Q: What is the target?

A: A bacterial DUF952 domain-containing protein.

Q: Here is its sequence: MTDFFAFKLLPPEEWTRWRESGTFEGSPVDIADGYIHLSTRDQVRETAAKWFAQVDPTILAMVDLQPLGDLVKWEVSRGGALFPHVYGTIPLGAVAGHSKLRLGPDGKHVFPAGFD

And the starting minibinder: DADRNDIYIKGIERNKETGKVIAHYEVGDYDADENTYTTAPRKNTFKSLDEMMESLLTFLLSFGGTFRIYFDRDGEDILVTTEEELKAMHKILQ

Where do they meet?

A: Along target strands carrying Phe5, Met62 and Ala96 through Lys100, bordered by charged residues including Arg19 and Asp64. All structures and outcomes here are computed, not measured. Each mutant is built on and compared with the reference, the best design so far.

Q: Binder Asp29 contacts target Arg19 and His98; binder Glu51 and Glu54 touch target Phe4. Might D29H/E51W/E54W be expected to bind more poorly?

A: Yes, much poorer binding is expected. Both tryptophans touch Phe4, and the histidine keeps a hydrogen bond to His98 but lacks the Arg19 salt bridge. No single change can be blamed.

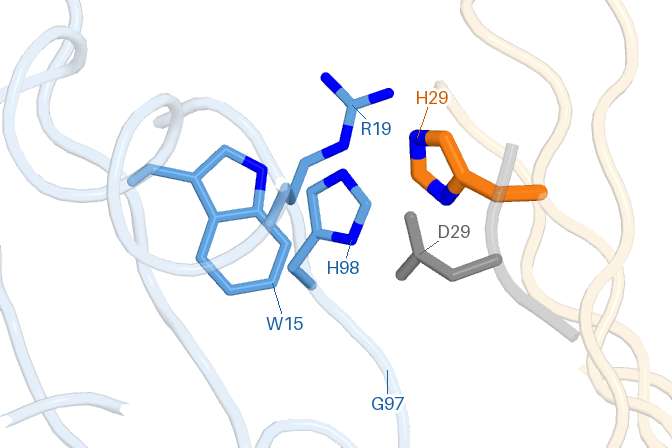
D29H near target Arg19 and His98, with the old side chain gray, the new orange and target residues blue. These views use one predicted model apiece and draw its polar contacts as dashes; the text follows the consensus of the predictions, so the two can differ.

Q: Binder Asp31 contacts target Trp15, His98 and Lys100; binder Phe59 touches target Phe5, Met62 and Ala96; binder Gly64 hydrogen-bonds to target Ala113's backbone. True or false: D31S/F59Y/G64K binds less tightly.

A: True, as predicted. Tyrosine keeps the ring's contacts, but the aspartate's interactions and the backbone bond disappear, plausibly explaining the decline.

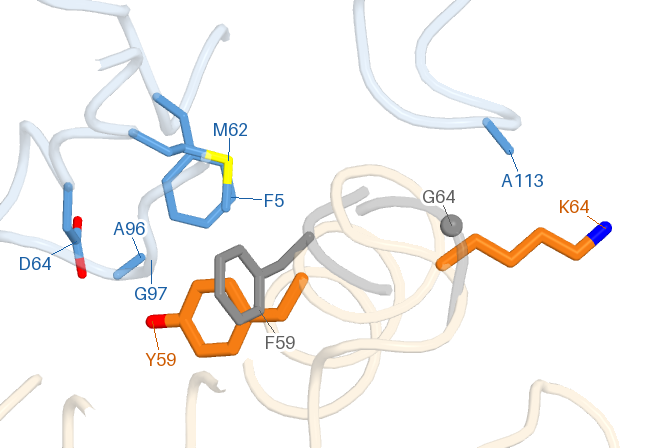
F59Y and G64K near target Phe5, Met62 and Ala113.

Q: Binder Asn44 hydrogen-bonds to target Asp64 and touches Gln66. Is N44Q beneficial, detrimental or neutral?

A: Strongly detrimental, with no reliable binding pose predicted. The longer amide may not fit.

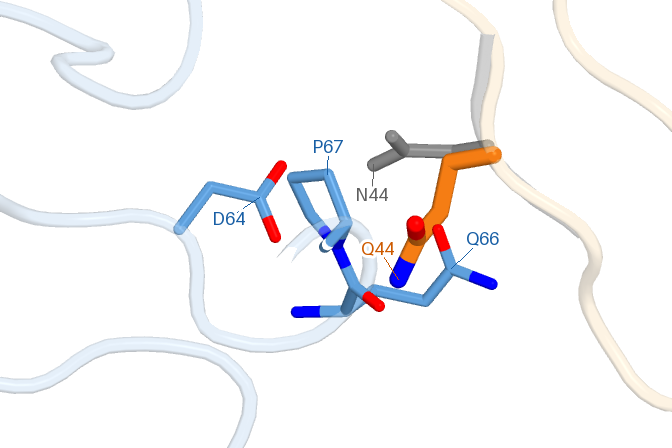
N44Q overlaid on the reference pose, near target Asp64 and Gln66.

Q: Binder Glu34 contacts target Thr16 and Arg19; binder Arg42 contacts target Asp64 and Pro67. Might E34G/R42K bind more poorly?

A: Yes, far poorer binding is expected. The binder cannot be placed confidently, so contacts offer no explanation.

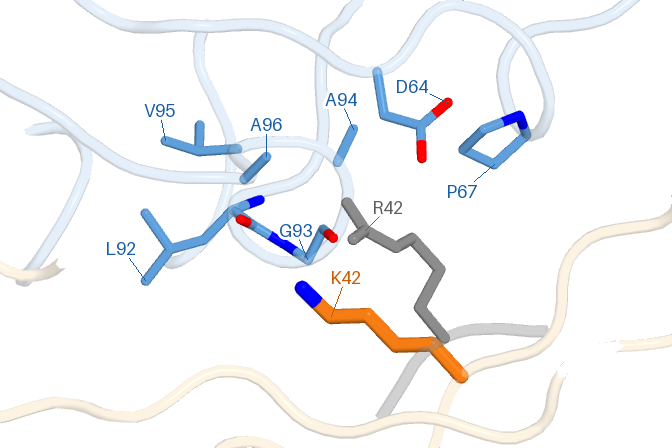
R42K overlaid on the reference pose, near target Asp64 and Pro67.

Q: Binder Glu54 rests against target Phe4. True or false: E54R weakens binding.

A: True, sharply so in the prediction. The pose is uncertain; charge reversal may matter, but the Phe4 contact doesn't explain why.

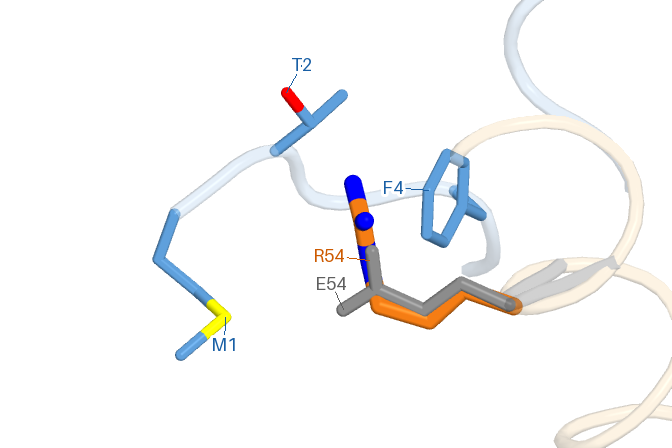
E54R overlaid on the reference pose, near target Phe4.

Q: Binder Asn5 touches target Gly97 and hydrogen-bonds to His98's backbone. Which label fits N5T/E34N/E51L, which also replaces glutamates contacting target Thr16, Arg19 and Phe4?

A: Detrimental, by a large predicted margin. No dependable pose emerges, and the three effects cannot be separated.

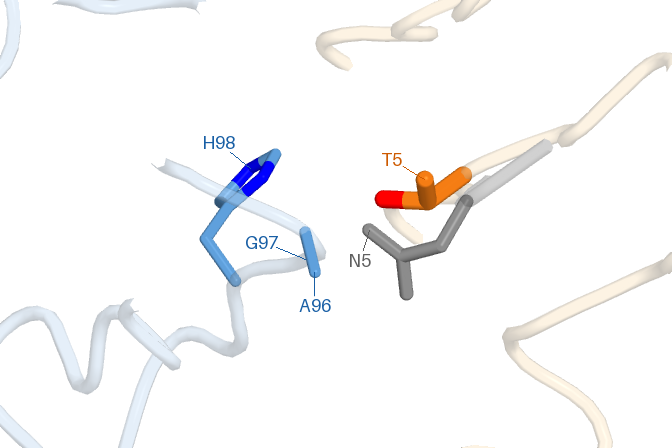
N5T near target Gly97 and His98.

Q: Might N5H alone, replacing that same asparagine, bind more poorly?

A: No; binding should be similar. Histidine touches target Gly97 and His98 and preserves the backbone bond, apparently doing the same job. The reference stays.

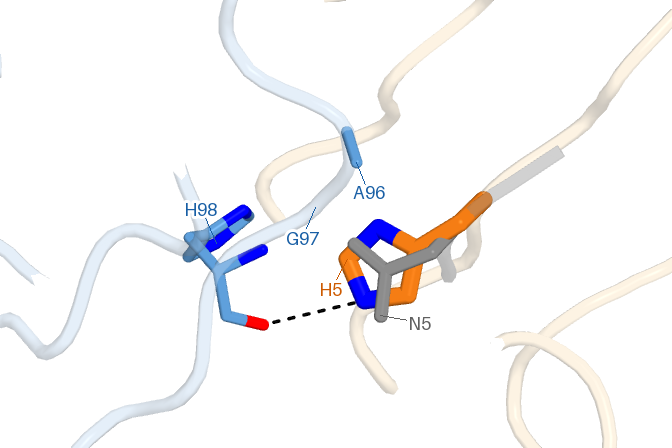
N5H near target Gly97 and His98.

Q: Binder Thr38 touches target Arg19 and Leu92; binder Thr58 touches target Phe5. True or false: T38E/T58Y binds less tightly.

A: True; predicted binding is much weaker. The glutamate finds no stable partner, while tyrosine meets target Asp3 and Arg41 instead. Either larger side chain might disturb the fit.

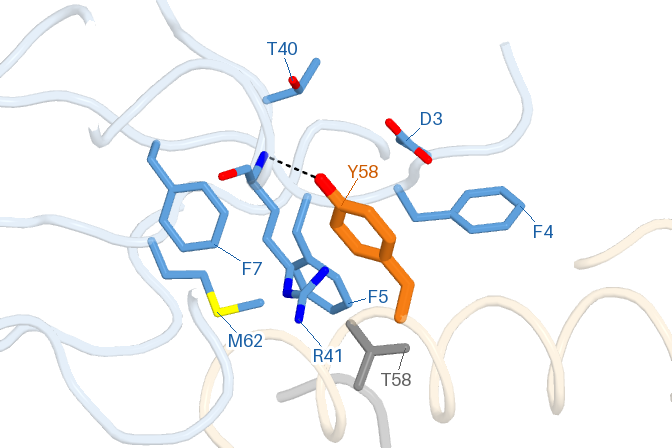
T58Y near target Asp3, Phe5 and Arg41.

Q: Binder Arg42 salt-bridges target Asp64 and touches Pro67. Is R42A beneficial, detrimental or neutral?

A: Strongly beneficial in the prediction, making this the reference. Alanine touches target Gly93, and binder Ala40 and Phe67 gain contacts with target Leu92 and Ala96, respectively. Less bulk probably allows closer seating, outweighing the lost salt bridge and binder Asn44 contacts.

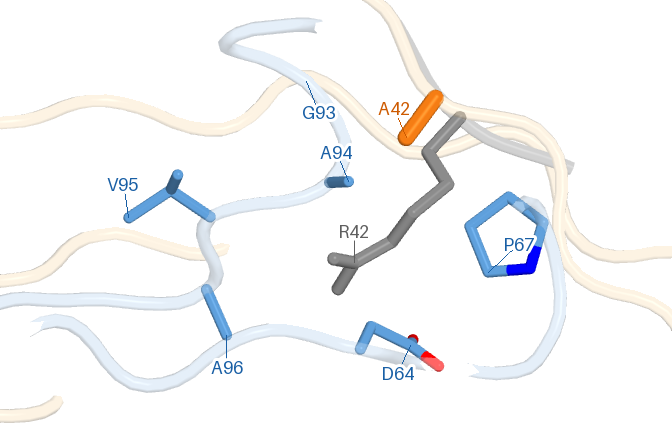
R42A near target Asp64 and Gly93.

Q: Binder Thr58 touches target Phe5; binder Phe67 lies against target Met62, Ala96 and Gly97. Might T58V/F67M bind more poorly?

A: No; it should bind better, and both changes carry forward. Valine keeps the Phe5 contact, methionine grazes Met62, and binder Asn44 regains its bond to target Asp64. Nonpolar valine may suit Phe5's ring, though neither change is isolated.

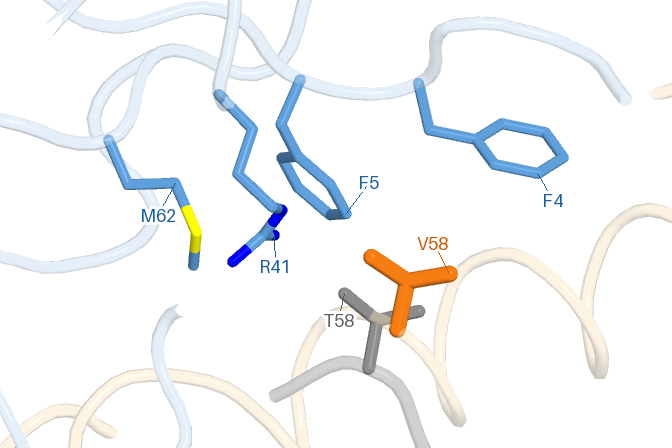
T58V near target Phe5 and Met62.

Q: Binder Thr36 hydrogen-bonds to target Arg19; binder Glu54 touches target Phe4. True or false: T36Q/E54W binds less tightly.

A: True; a large loss is predicted. Tryptophan still touches Phe4, but glutamine makes no lasting contact and the binder shifts. Losing the Arg19 bonds may contribute.

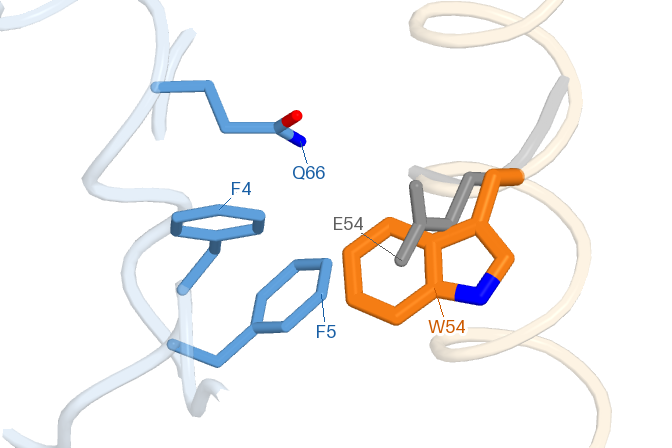
E54W near target Phe4, with the old binder overlaid on the new pose.

Q: Binder Asp29 salt-bridges target Arg19 and hydrogen-bonds to His98. Which label fits D29N?

A: Neutral by prediction, so it isn't kept. Asparagine hydrogen-bonds to Arg19, suggesting the negative charge is dispensable here.

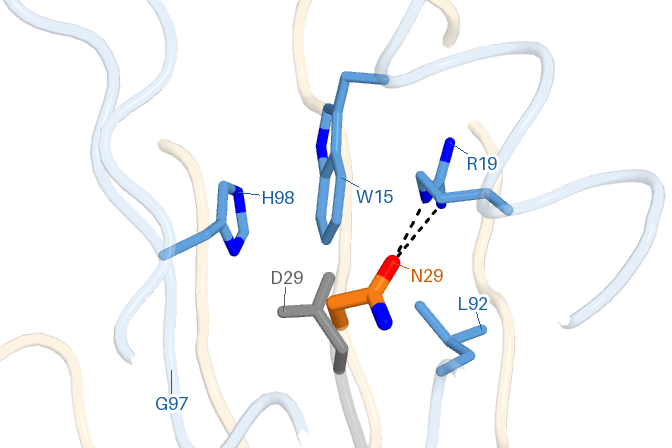
D29N near target Arg19 and His98.

Q: Binder Glu34 hydrogen-bonds to target Thr16 and salt-bridges Arg19. Might E34L bind more poorly?

A: No; similar binding is expected, and the reference stands. Leucine only brushes both partners, so those polar bonds seem to add little.

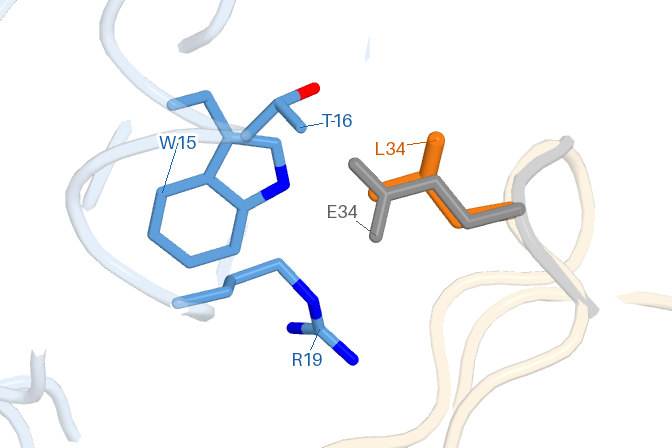
E34L near target Thr16 and Arg19.

Q: Binder Val27 touches target Gly93. True or false: V27L weakens binding.

A: True; modelled binding falls steeply. Leucine reaches target Leu92 and its backbone bonds to Arg19, but the binder moves and its Asp3 loses target His98 and Lys100. Extra bulk probably prevents close seating.

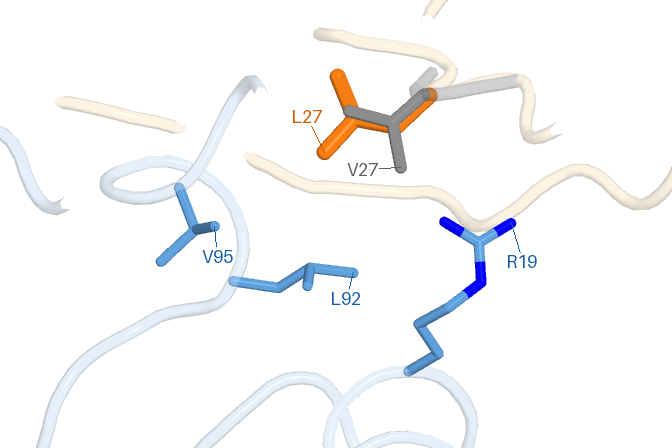
V27L near target Arg19 and Leu92, with the old binder overlaid on the new pose.

Q: Binder Phe63 nestles among target residues including Phe7, Leu60, Met62, Gly97 and Pro112. Is F63Y beneficial, detrimental or neutral?

A: Predicted to be strongly detrimental. Tyrosine retains only Met62 and Gly97. Its hydroxyl is probably costly to bury in this largely nonpolar pocket.

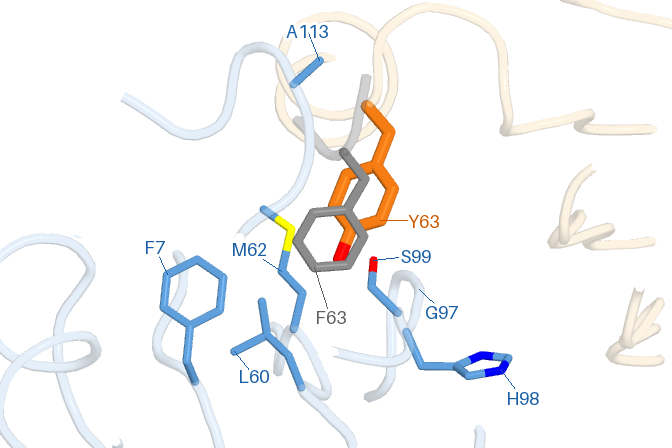
F63Y near target Phe7, Leu60 and Met62.

Q: Binder Tyr25 grazes target Asp64; binder Asp29 contacts target Arg19 and His98; binder Phe59 touches target Phe5, Met62 and Ala96. Might Y25K/D29F/F59A bind more poorly?

A: No; it should bind better, and becomes the reference. Lysine salt-bridges Asp64, while the new phenylalanine spreads across target Trp15, Leu92, Val95, Gly97 and His98. Alanine scarcely reaches Phe5 and Met62. The added charge pair and packing may both help, but their shares are unknown.

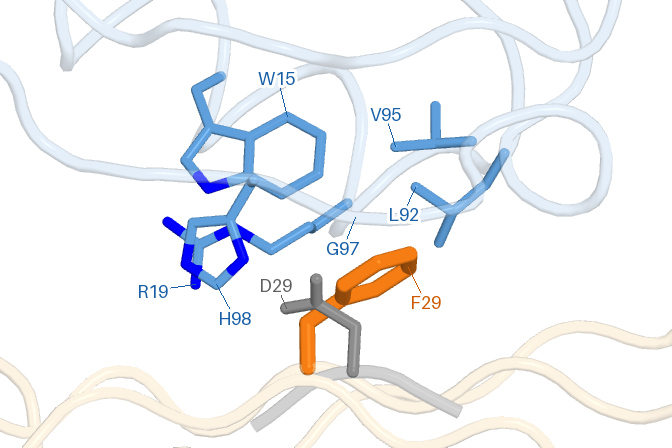
D29F near target Trp15, Leu92 and Val95.

Q: Binder Asn44 hydrogen-bonds to target Asp64 and Gln66; binder Phe63 touches target Met62 and Gly97 through Ser99. True or false: N44S/F63W binds less tightly.

A: False; predicted binding is roughly equal, and neither change is kept. Serine preserves the Asp64 bond, while tryptophan adds target Leu60 and Pro112. The pocket apparently accepts a larger ring, although the changes could offset each other.

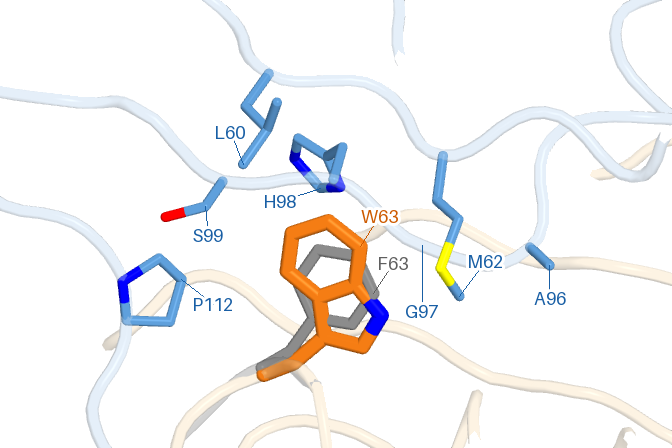
F63W near target Leu60, Met62 and Pro112.

Q: Which design is best overall?

A: The one carrying Y25K, D29F, R42A, T58V, F59A and F67M. It has a confidently modelled interface and is predicted to bind far better than the start.

Its sequence: DADRNDIYIKGIERNKETGKVIAHKEVGFYDADENTYTTAPAKNTFKSLDEMMESLLVALLSFGGTMRIYFDRDGEDILVTTEEELKAMHKILQ

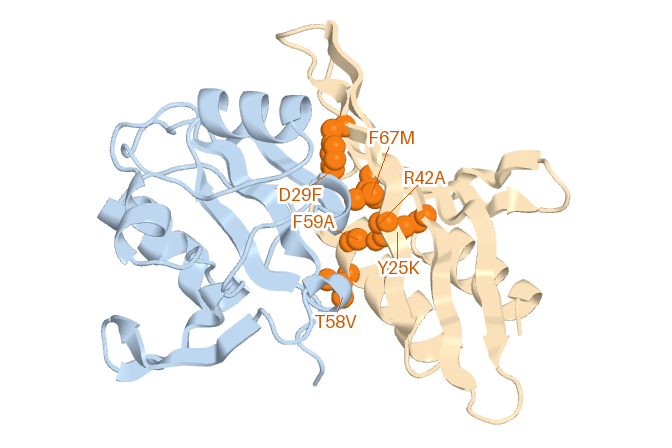
The final complex, with the target pale blue, the binder pale orange and side chains differing from the start as orange spheres.

Q: What does this target want from a binder?

A: The predictions favor close nonpolar packing. That means compact binder side chains, Ala42 and Val27, facing target Gly93, and a hydrophobic ring at binder position 63 beside target Met62. Within combined changes, they also favor binder Phe29 against target Trp15 and Leu92, binder Val58 against target Phe5, and binder Lys25 opposite target Asp64.

Around that packing, the favored design hydrogen-bonds through its Asn5, Thr36 and Asn44 to target His98, Arg19 and Asp64, respectively, and presents aspartates to target Lys100 and Arg102. Not every salt bridge matters: binder Glu34 appears replaceable.

On the binder, the predictions advise against extra bulk at 27 or 42, glutamine at 44, arginine at 54 and tyrosine at 63.